Nanobody mutants against a zinc-binding dehydrogenase

The target is a zinc-binding dehydrogenase from the Terrabacteria group, possibly a single domain of it: MTTYKATKESLVRPGQWLVAYGAGGLGNLAVQYAKKVFGAKVIAVDINDDKLALARKVGADHVINGREVEDVPARIRELTGGGAHAAVVTAVSKVAFNQAIESVRAGGSVVAVGLPSEMMELSIVKIVLD

The starting binder is a 118-residue nanobody: QVQLQESGGGLVQAGGSLRLSCAASAASSIFDLMGWYRQAPGKERAAAAAATASGRIFAADSVKGRFTISRDNAKNTVYLQMNSLKPEDTAVYYCAAWDFDEGITKYWGQGTQVTVSS

Co-folded model of the target and the binder:
């Protein structure tokens, strides 16, 4: 099943970094799954401090307010020692997608979630990195 | 309608070079990501290289050091300089572009044949 396989391949292994772009309802679920099911270390990114406080409460190891940090991907690369293994994007915006791509390391995956699909079908951009 | 038009394919001797180009027509904005995929006979389509609008480059291990991707954002055009070509590089090369303005919209070119003879 393409969606199941894509979700499985986009989620980090235990001890790896995942970035959640968007800390709304779907973003908070992504934080919880990544942390509690896959044993990942999690960074949550949003522009709303109340949403980020909740993300921290549900398990994010770091939170970043995109309005307060000039270069979010650079901060993520610094925190993760070279980039996250995966990014999950639930904030539907050009900025979030571009930042997610810039936040992952070589061989990393970007998963867009909640885009137009009745089956939660992911438009996976699995980028084979240098 | 956005259309991707590849050019530069053809027949080349092993060790030779080719430069692929892919120009987008009718695009209203710069694509967020452009790249090249290839499909060899009997194989799955695989990414070869990609470049973001900001200039970040991705390349498959099998082509590192031999293929160089570049973009001209003003022309919405992506290039693939292929050097030191090998027979195993024989494939149909497809241009792809992504536009993130309204979610994720992906466009594919028709493909251009590259044949590397020994």
């Amino acid at each position: 099943m393409t969606t199941y396989k894509a979700t499985k391949e986009s989620l980090v292994r235990p001890g790896q970094w995942l970035v959640a772009y968007g800390a709304g309802g779907l973003g908070n679920l992504a934080v919880q799954y990544a942390k509690k099911v896959f044993g990942a270390k999690v960074i949550a990114v949003d522009i709303n401090d109340d949403k980020l406080a909740l993300a921290r409460k549900v398990g994010a190891d770091h939170v970043i307010n995109g309005r307060e940090v000039e270069d979010v991907p650079a901060r993520i690369r610094e925190l993760t020692g070279g980039g996250a293994h995966a990014a999950v994007v639930t904030a539907v915006s050009k900025v979030a997608f571009n930042q997610a791509i810039e936040s992952v390391r070589a061989g990393g995956s970007v998963v867009a979630v909640g885009l137009p699909s009745e089956m939660m079908e992911l438009s996976i951009v699995k980028i084979v990195l240098d | 309608q956005v259309q991707l038009q590849e050019s530069g394919g053809g027949l080349v001797q092993a060790g030779g070079s080719l430069r692929l180009s892919c120009a987008a027509s009718a695009a209203s904005s710069i694509f967020d990501l452009m790249g090249w995929y290839r499909q060899a006979p009997g194989k799955e389509r695989a990414a070869a290289a990609a470049a973001t609008a900001s200039g970040r480059i991705f390349a498959a291990d099998s082509v590192k050091g031999r293929f160089t991707i570049s973009r001209d954002n003003a022309k919405n055009t992506v290039y693939l300089q292929m050097n030191s070509l090998k027979p195993e590089d024989t494939a149909v090369y497809y241009c792809a572009a992504w536009d993130f303005d309204e979610g994720i919209t992906k466009y594919w070119g028709q493909g251009t044949q590259v044949t590397v003879s020994s």

The target site comprises helical residues between K94 and E102, strand residues A112, V113, S123 and V125 to L129, and nearby loops ending in the terminal D130. Numbering is sequential along each chain, with no antibody scheme applied. All structures and binding changes here are computational predictions, not observations. Each mutant is made from, and compared with, the baseline, meaning the best design so far. Mutations are always in the binder.

1. I30L in CDR1 and S54W in CDR2 alter the starting design, which has no reliable pose and so no assignable contacts. Owing to this pair, the complex is predicted to weaken. The mutant also lacks a reliable pose, leaving the decline unexplained.

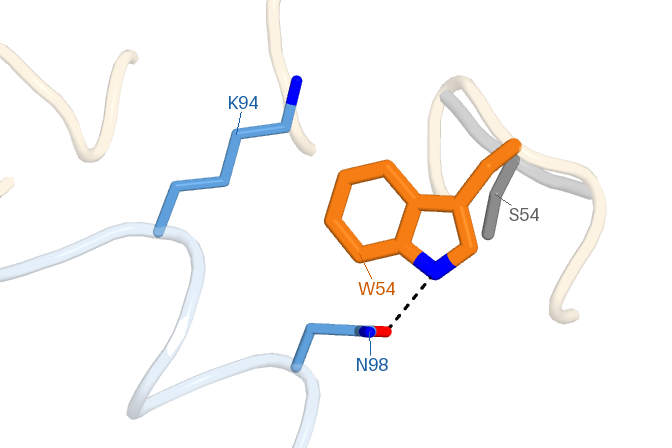
S54W near target K94 and N98, with the old binder laid onto the new pose; close-ups show old side chains gray, new ones orange and target residues blue. These views use one predicted model apiece and draw its polar contacts as dashes; the text follows the consensus of the predictions, so the two can differ.

2. F58Y and A59R change CDR2 neighbors, again with no known contacts. The computed verdict is beneficial, and this becomes the baseline. A defined pose emerges: Y58 rests against target V128, while R59 makes a backbone hydrogen bond and a salt bridge to target D130. Pairing opposite charges may help anchor the loop, though neither mutation is tested alone.

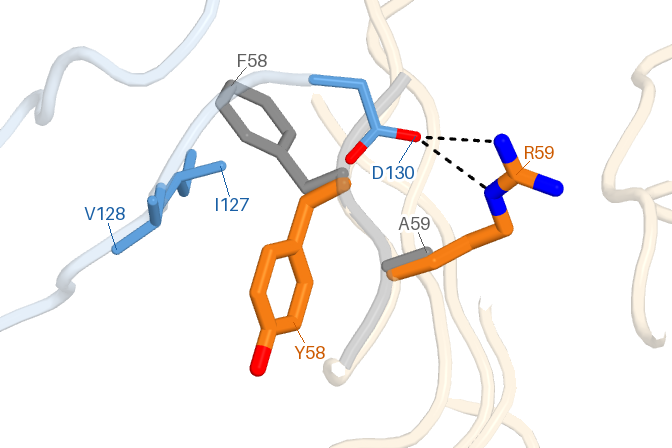
F58Y and A59R beside target I127, V128 and D130, with the old binder laid onto the new pose.

3. I104L and T105S fall in CDR3, where I104 lies against target A112, V113, G114 and V125, and T105 grazes S117. Against the baseline, predicted binding is much worse. The pose becomes uncertain. Both old residues branch at the beta carbon and neither replacement does, so fit or backbone preference may suffer.

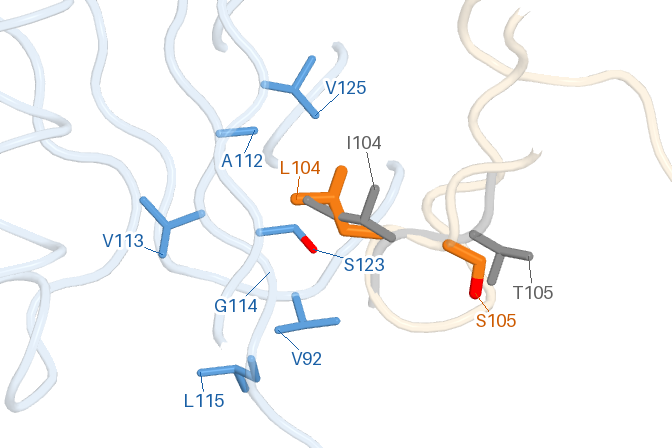
I104L and T105S with target A112 to L115 and V125.

4. T52E and D99L replace a contact with target I101 and a salt bridge to target K94, respectively. For the modelled complex, the pair is strongly unfavorable. No dependable pose remains, plausibly because a charge arrives at a hydrophobic patch while lysine loses an acidic partner.

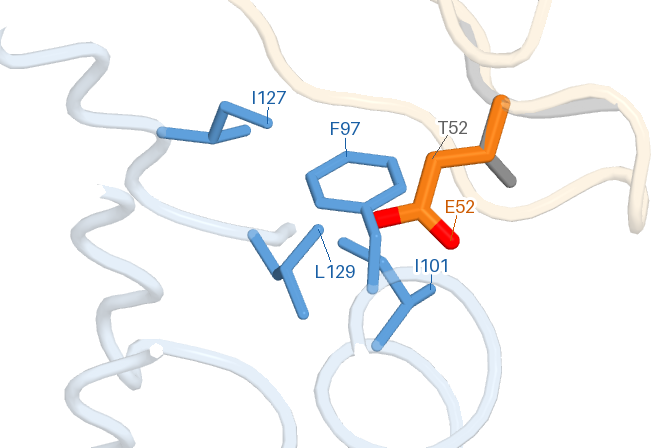
T52E near target F97, I101, I127 and L129, with the mutant laid onto the earlier pose.

5. Y58K and F100Q remove two aromatics. Y58 touches target V128, while F100 nestles among V92, F97, A112 and V125 and shares a backbone hydrogen bond with K94. In this mutant, the predicted association is far weaker than in the baseline. Its placement is unresolved, and polar side chains probably suit these nonpolar surfaces poorly.

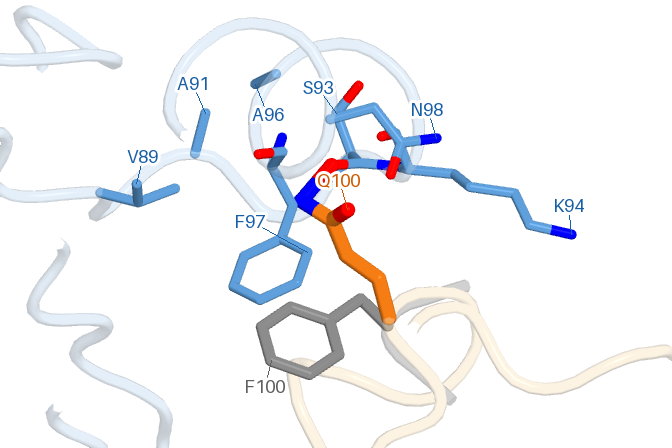
F100Q amid target A91, S93, K94 and F97.

6. D32Y alters a CDR1 residue that salt-bridges target K94 and touches F97, while F100W enlarges the ring in the hydrophobic cluster. Together they appear to impair predicted binding severely. The model cannot settle on a pose. Lost charge pairing, crowding by tryptophan, or both could be responsible.

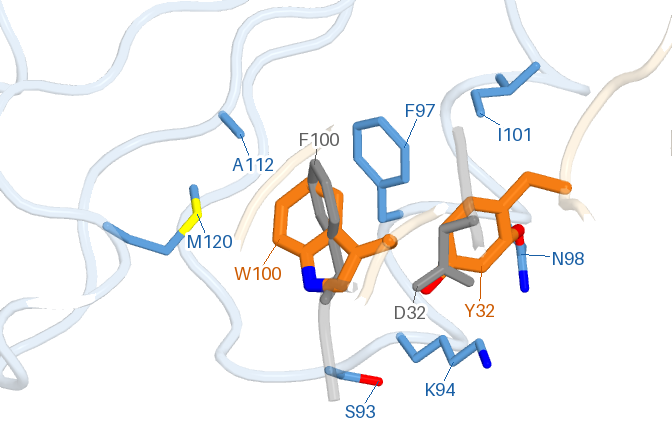
D32Y and F100W around target K94, F97, N98 and A112.

7. A50Y changes a CDR2 residue with no lasting target contact, and G103N one that only brushes target V92 and L115. With these mutations the modelled complex strengthens, and both carry forward. Y50 lies against target I127 and hydrogen-bonds to the V128 backbone, whereas N103 just grazes L115 and P116. Tyrosine's reach probably helps, although its effect is not isolated.

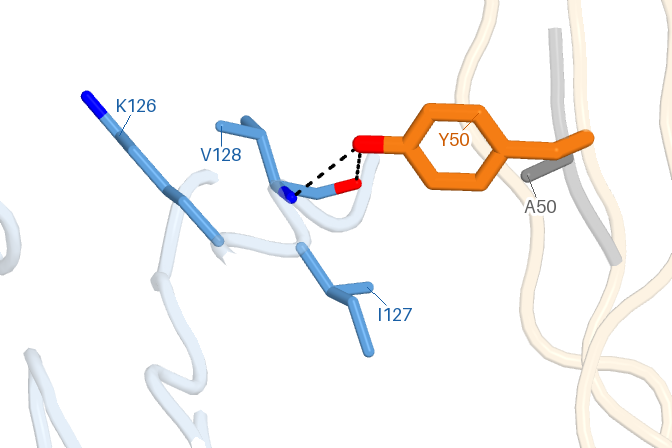
A50Y alongside target K126, I127 and V128.

8. Y50F removes the hydroxyl from the residue contacting target I127 and V128, and F100N replaces the ring among V92, F97, A112 and V125. The predicted verdict is highly detrimental. No trustworthy pose is found. Phenylalanine cannot make tyrosine's side-chain hydrogen bond, but the small, polar N100 could equally explain the loss.

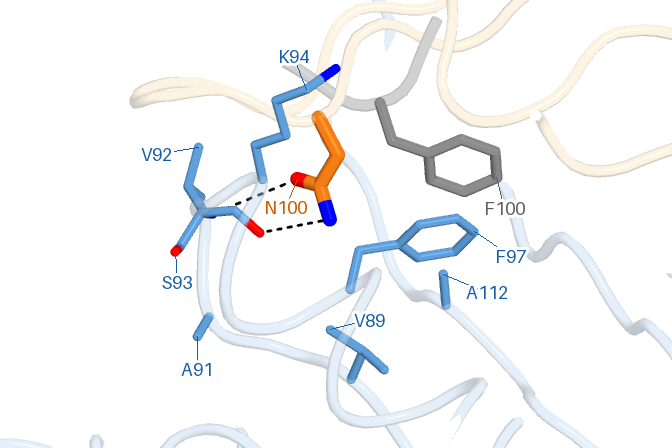
F100N with target V92, K94, F97 and A112.

9. Y50S and D99S shrink the partners of target I127 and V128, and of target K94, respectively. Computed binding is judged worse than the baseline's. S50 has no persistent contact and S99 only skims K94, suggesting that serine lacks the reach for one role and the charge for the other. A new salt bridge from binder K64 to target D130 does not compensate.

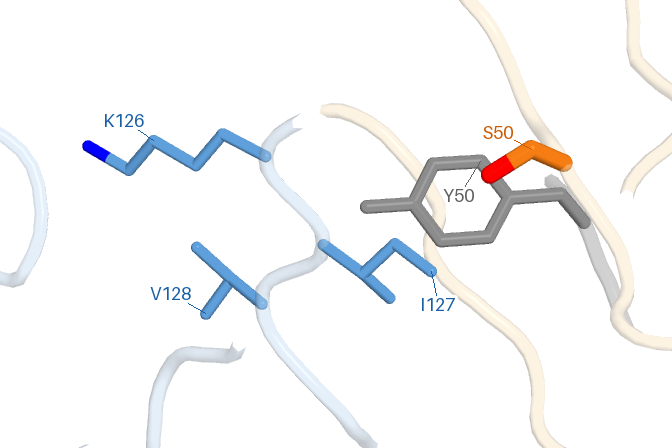
Y50S opposite target K126, I127 and V128.

10. Y58P replaces the ring on target V128, and D99E lengthens the acid paired with target K94. The predicted effect is unfavorable. E99 loses steady contact despite keeping its charge, so length seems to matter. P58 shifts to target I127 and L129, and the hydrogen bonds from Y50 to V128 and R59 to D130 disappear. Binder L33, R56 and R59 gain contacts with F97, R105 and V128, respectively, suggesting a rearranged but poorer fit.

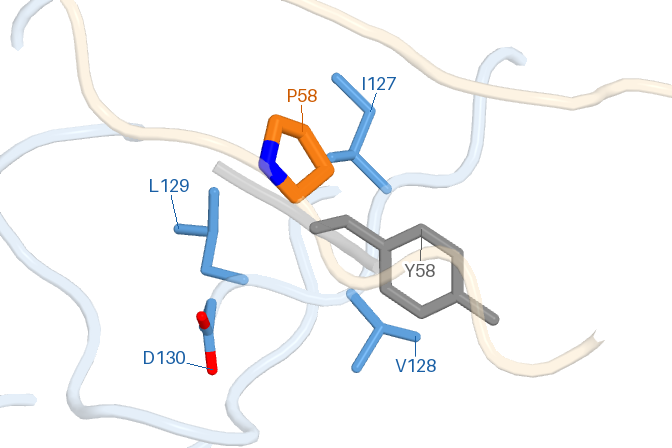
Y58P beside target I127 to D130.

11. T52M changes the residue on target I101, and I57R one that touches target D130 and bonds to it backbone to backbone. The mutant's predicted grip is about as strong as the baseline's, so neither mutation is kept. M52 reaches F97 as well as I101, and R57 retains only the backbone bond. Binder R56 gains packing on V104 and K64 a salt bridge to D130, but F100 loses V92. These changes may cancel.

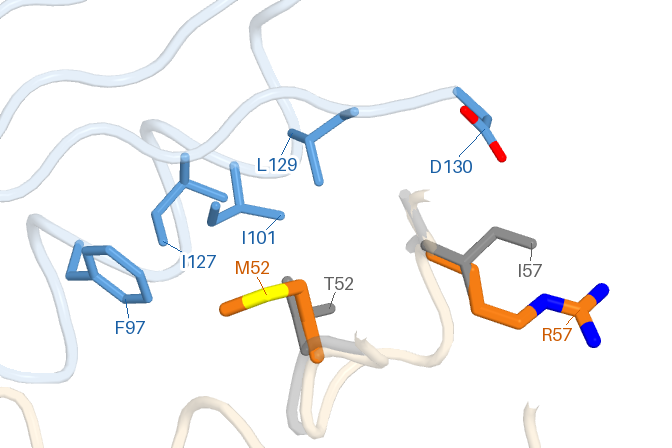
T52M and I57R with target F97, I101 and D130.

12. R56I and I57Y alter adjacent residues. R56 hydrogen-bonds to the backbone of target I101 and V104 and leans on I101 and L129, while I57 holds D130. The pair appears to damage modelled binding heavily. No pose is well supported. Isoleucine cannot reproduce arginine's hydrogen bonds, a likely cause, though Y57 may contribute.

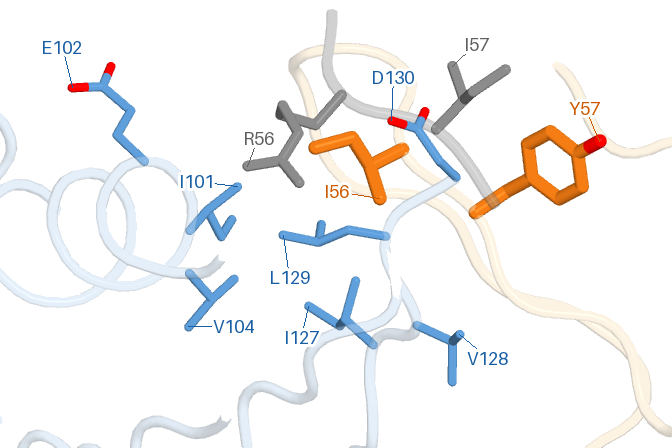
R56I and I57Y near target I101, V104, L129 and D130.

13. S54D replaces a hydrogen-bond partner of target E102, and F100I the ring in the hydrophobic cluster. As a result, the complex is expected to weaken. D54 puts a negative charge near E102, probably causing repulsion. I100 keeps a backbone bond to target K94 and contact with F97 but loses V92, A112 and V125, so hydrophobicity alone seems insufficient.

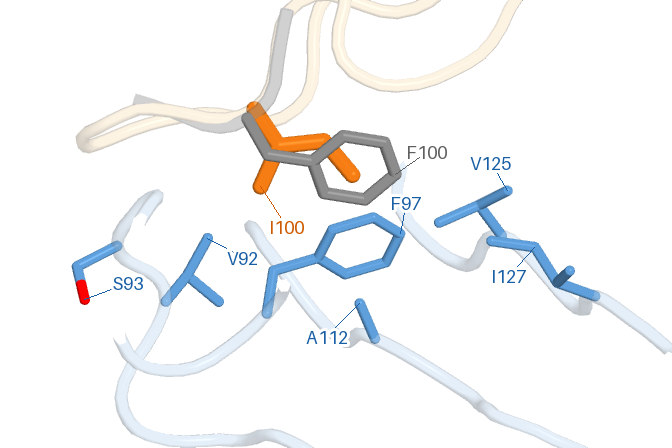
F100I among target V92, F97, A112 and V125.

14. S29A changes a CDR1 residue that grazes target K94, and Y50N the tyrosine on I127 and V128. The computed verdict is detrimental. Neither replacement holds a steady contact, although binder K64 again pairs with target D130. Like serine, asparagine is probably too short to stand in for Y50.

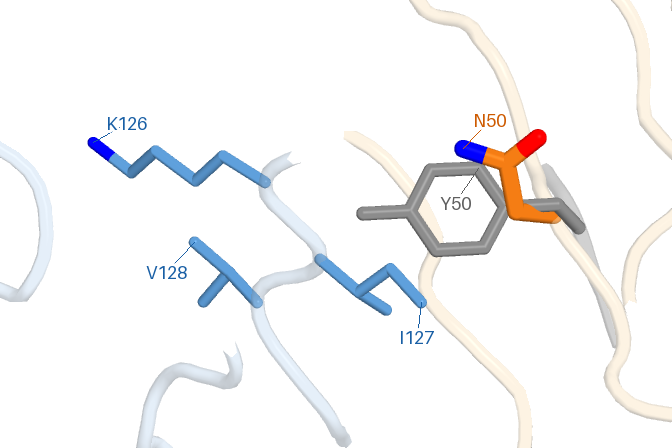
Y50N facing target K126, I127 and V128.

15. I57H changes the residue on target D130, and D101E lengthens a CDR3 acid that lightly touches target V92, S93 and K94. Predicted binding is judged better, making this the baseline. H57 keeps the backbone bond to D130 without the packing. E101 settles against K94, and N103 now packs on target L115 and hydrogen-bonds to its backbone. A better-seated CDR3 may explain the gain, but the two mutations cannot be separated.

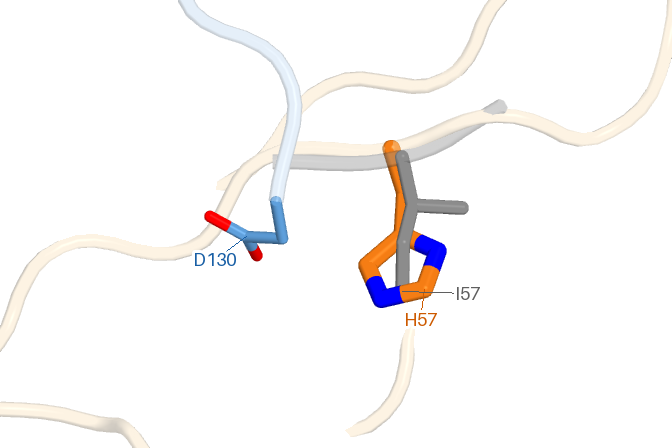
I57H next to target D130.

16. Y58M replaces the ring on target V128, and N103W the residue that lies on G114 and L115 and bonds to the L115 backbone. The modelled effect is strongly unfavorable. M58 still touches V128, while W103 contacts L115 and S117 but loses G114 and the hydrogen bond. Bulk may fit this loop poorly, and a new bond from binder D32 to target N98 does not offset the loss.

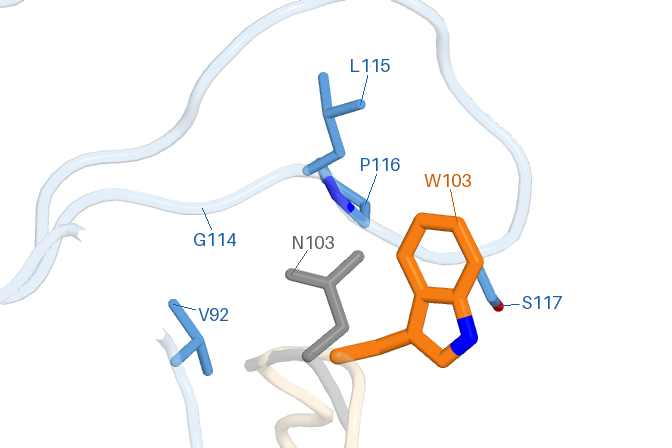
N103W against target G114 to S117.

17. D99Y removes a salt bridge to target K94, and F100S the ring that now contacts V92, F97 and A112. In this mutant, predicted attachment is much weaker than in the baseline. Y99 scarcely meets K94, and S100 keeps only F97. Binder N103 also loses target L115, and I104 loses V125, suggesting that CDR3 loosens more widely.

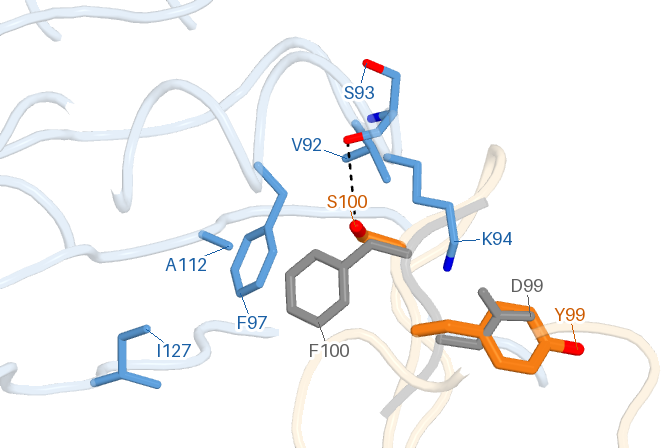
D99Y and F100S with target V92, K94, F97 and A112.

The best design is mutant 15, carrying A50Y, I57H, F58Y, A59R, D101E and G103N. It is predicted to bind far better than the start, with moderate confidence in the interface.

Final sequence: QVQLQESGGGLVQAGGSLRLSCAASAASSIFDLMGWYRQAPGKERAAAAYATASGRHYRADSVKGRFTISRDNAKNTVYLQMNSLKPEDTAVYYCAAWDFEENITKYWGQGTQVTVSS

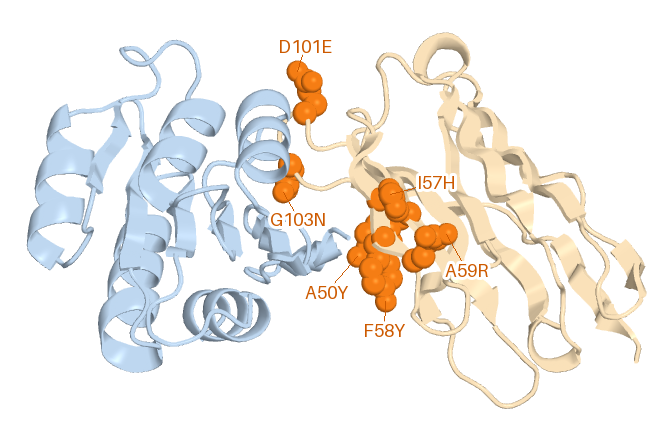
The final complex, with the target pale blue, the binder pale orange and side chains that differ from the start as orange spheres.

The predictions favor a hydrophobic center in CDR3, with binder F100 on target V92, F97 and A112, I104 on A112 to G114 and V125, and W98 on V125. Every mutant replacing F100 fares worse, though each carries a second mutation. Target K94 is best served by acids: aspartate at binder positions 32 and 99, and glutamate at 101. N103 supplies a compact polar partner for the target L115 backbone.

In CDR2, the predictions favor Y50 reaching target I127 and V128, Y58 covering V128, and R56 bonding to the backbone of I101, V104 and R105. Binder positions 57 and 59 hold target D130 through backbone bonds, and 57 accepts varied side chains. Uncharged residues suit position 52, on target I101, and position 54, where serine bonds to E102. The changes to avoid, all inferred from paired mutations, are short side chains at 50, acids at 52 or 54, bulk at 103, and replacement of D32, R56, Y58, D99, F100 or I104, even by a close relative.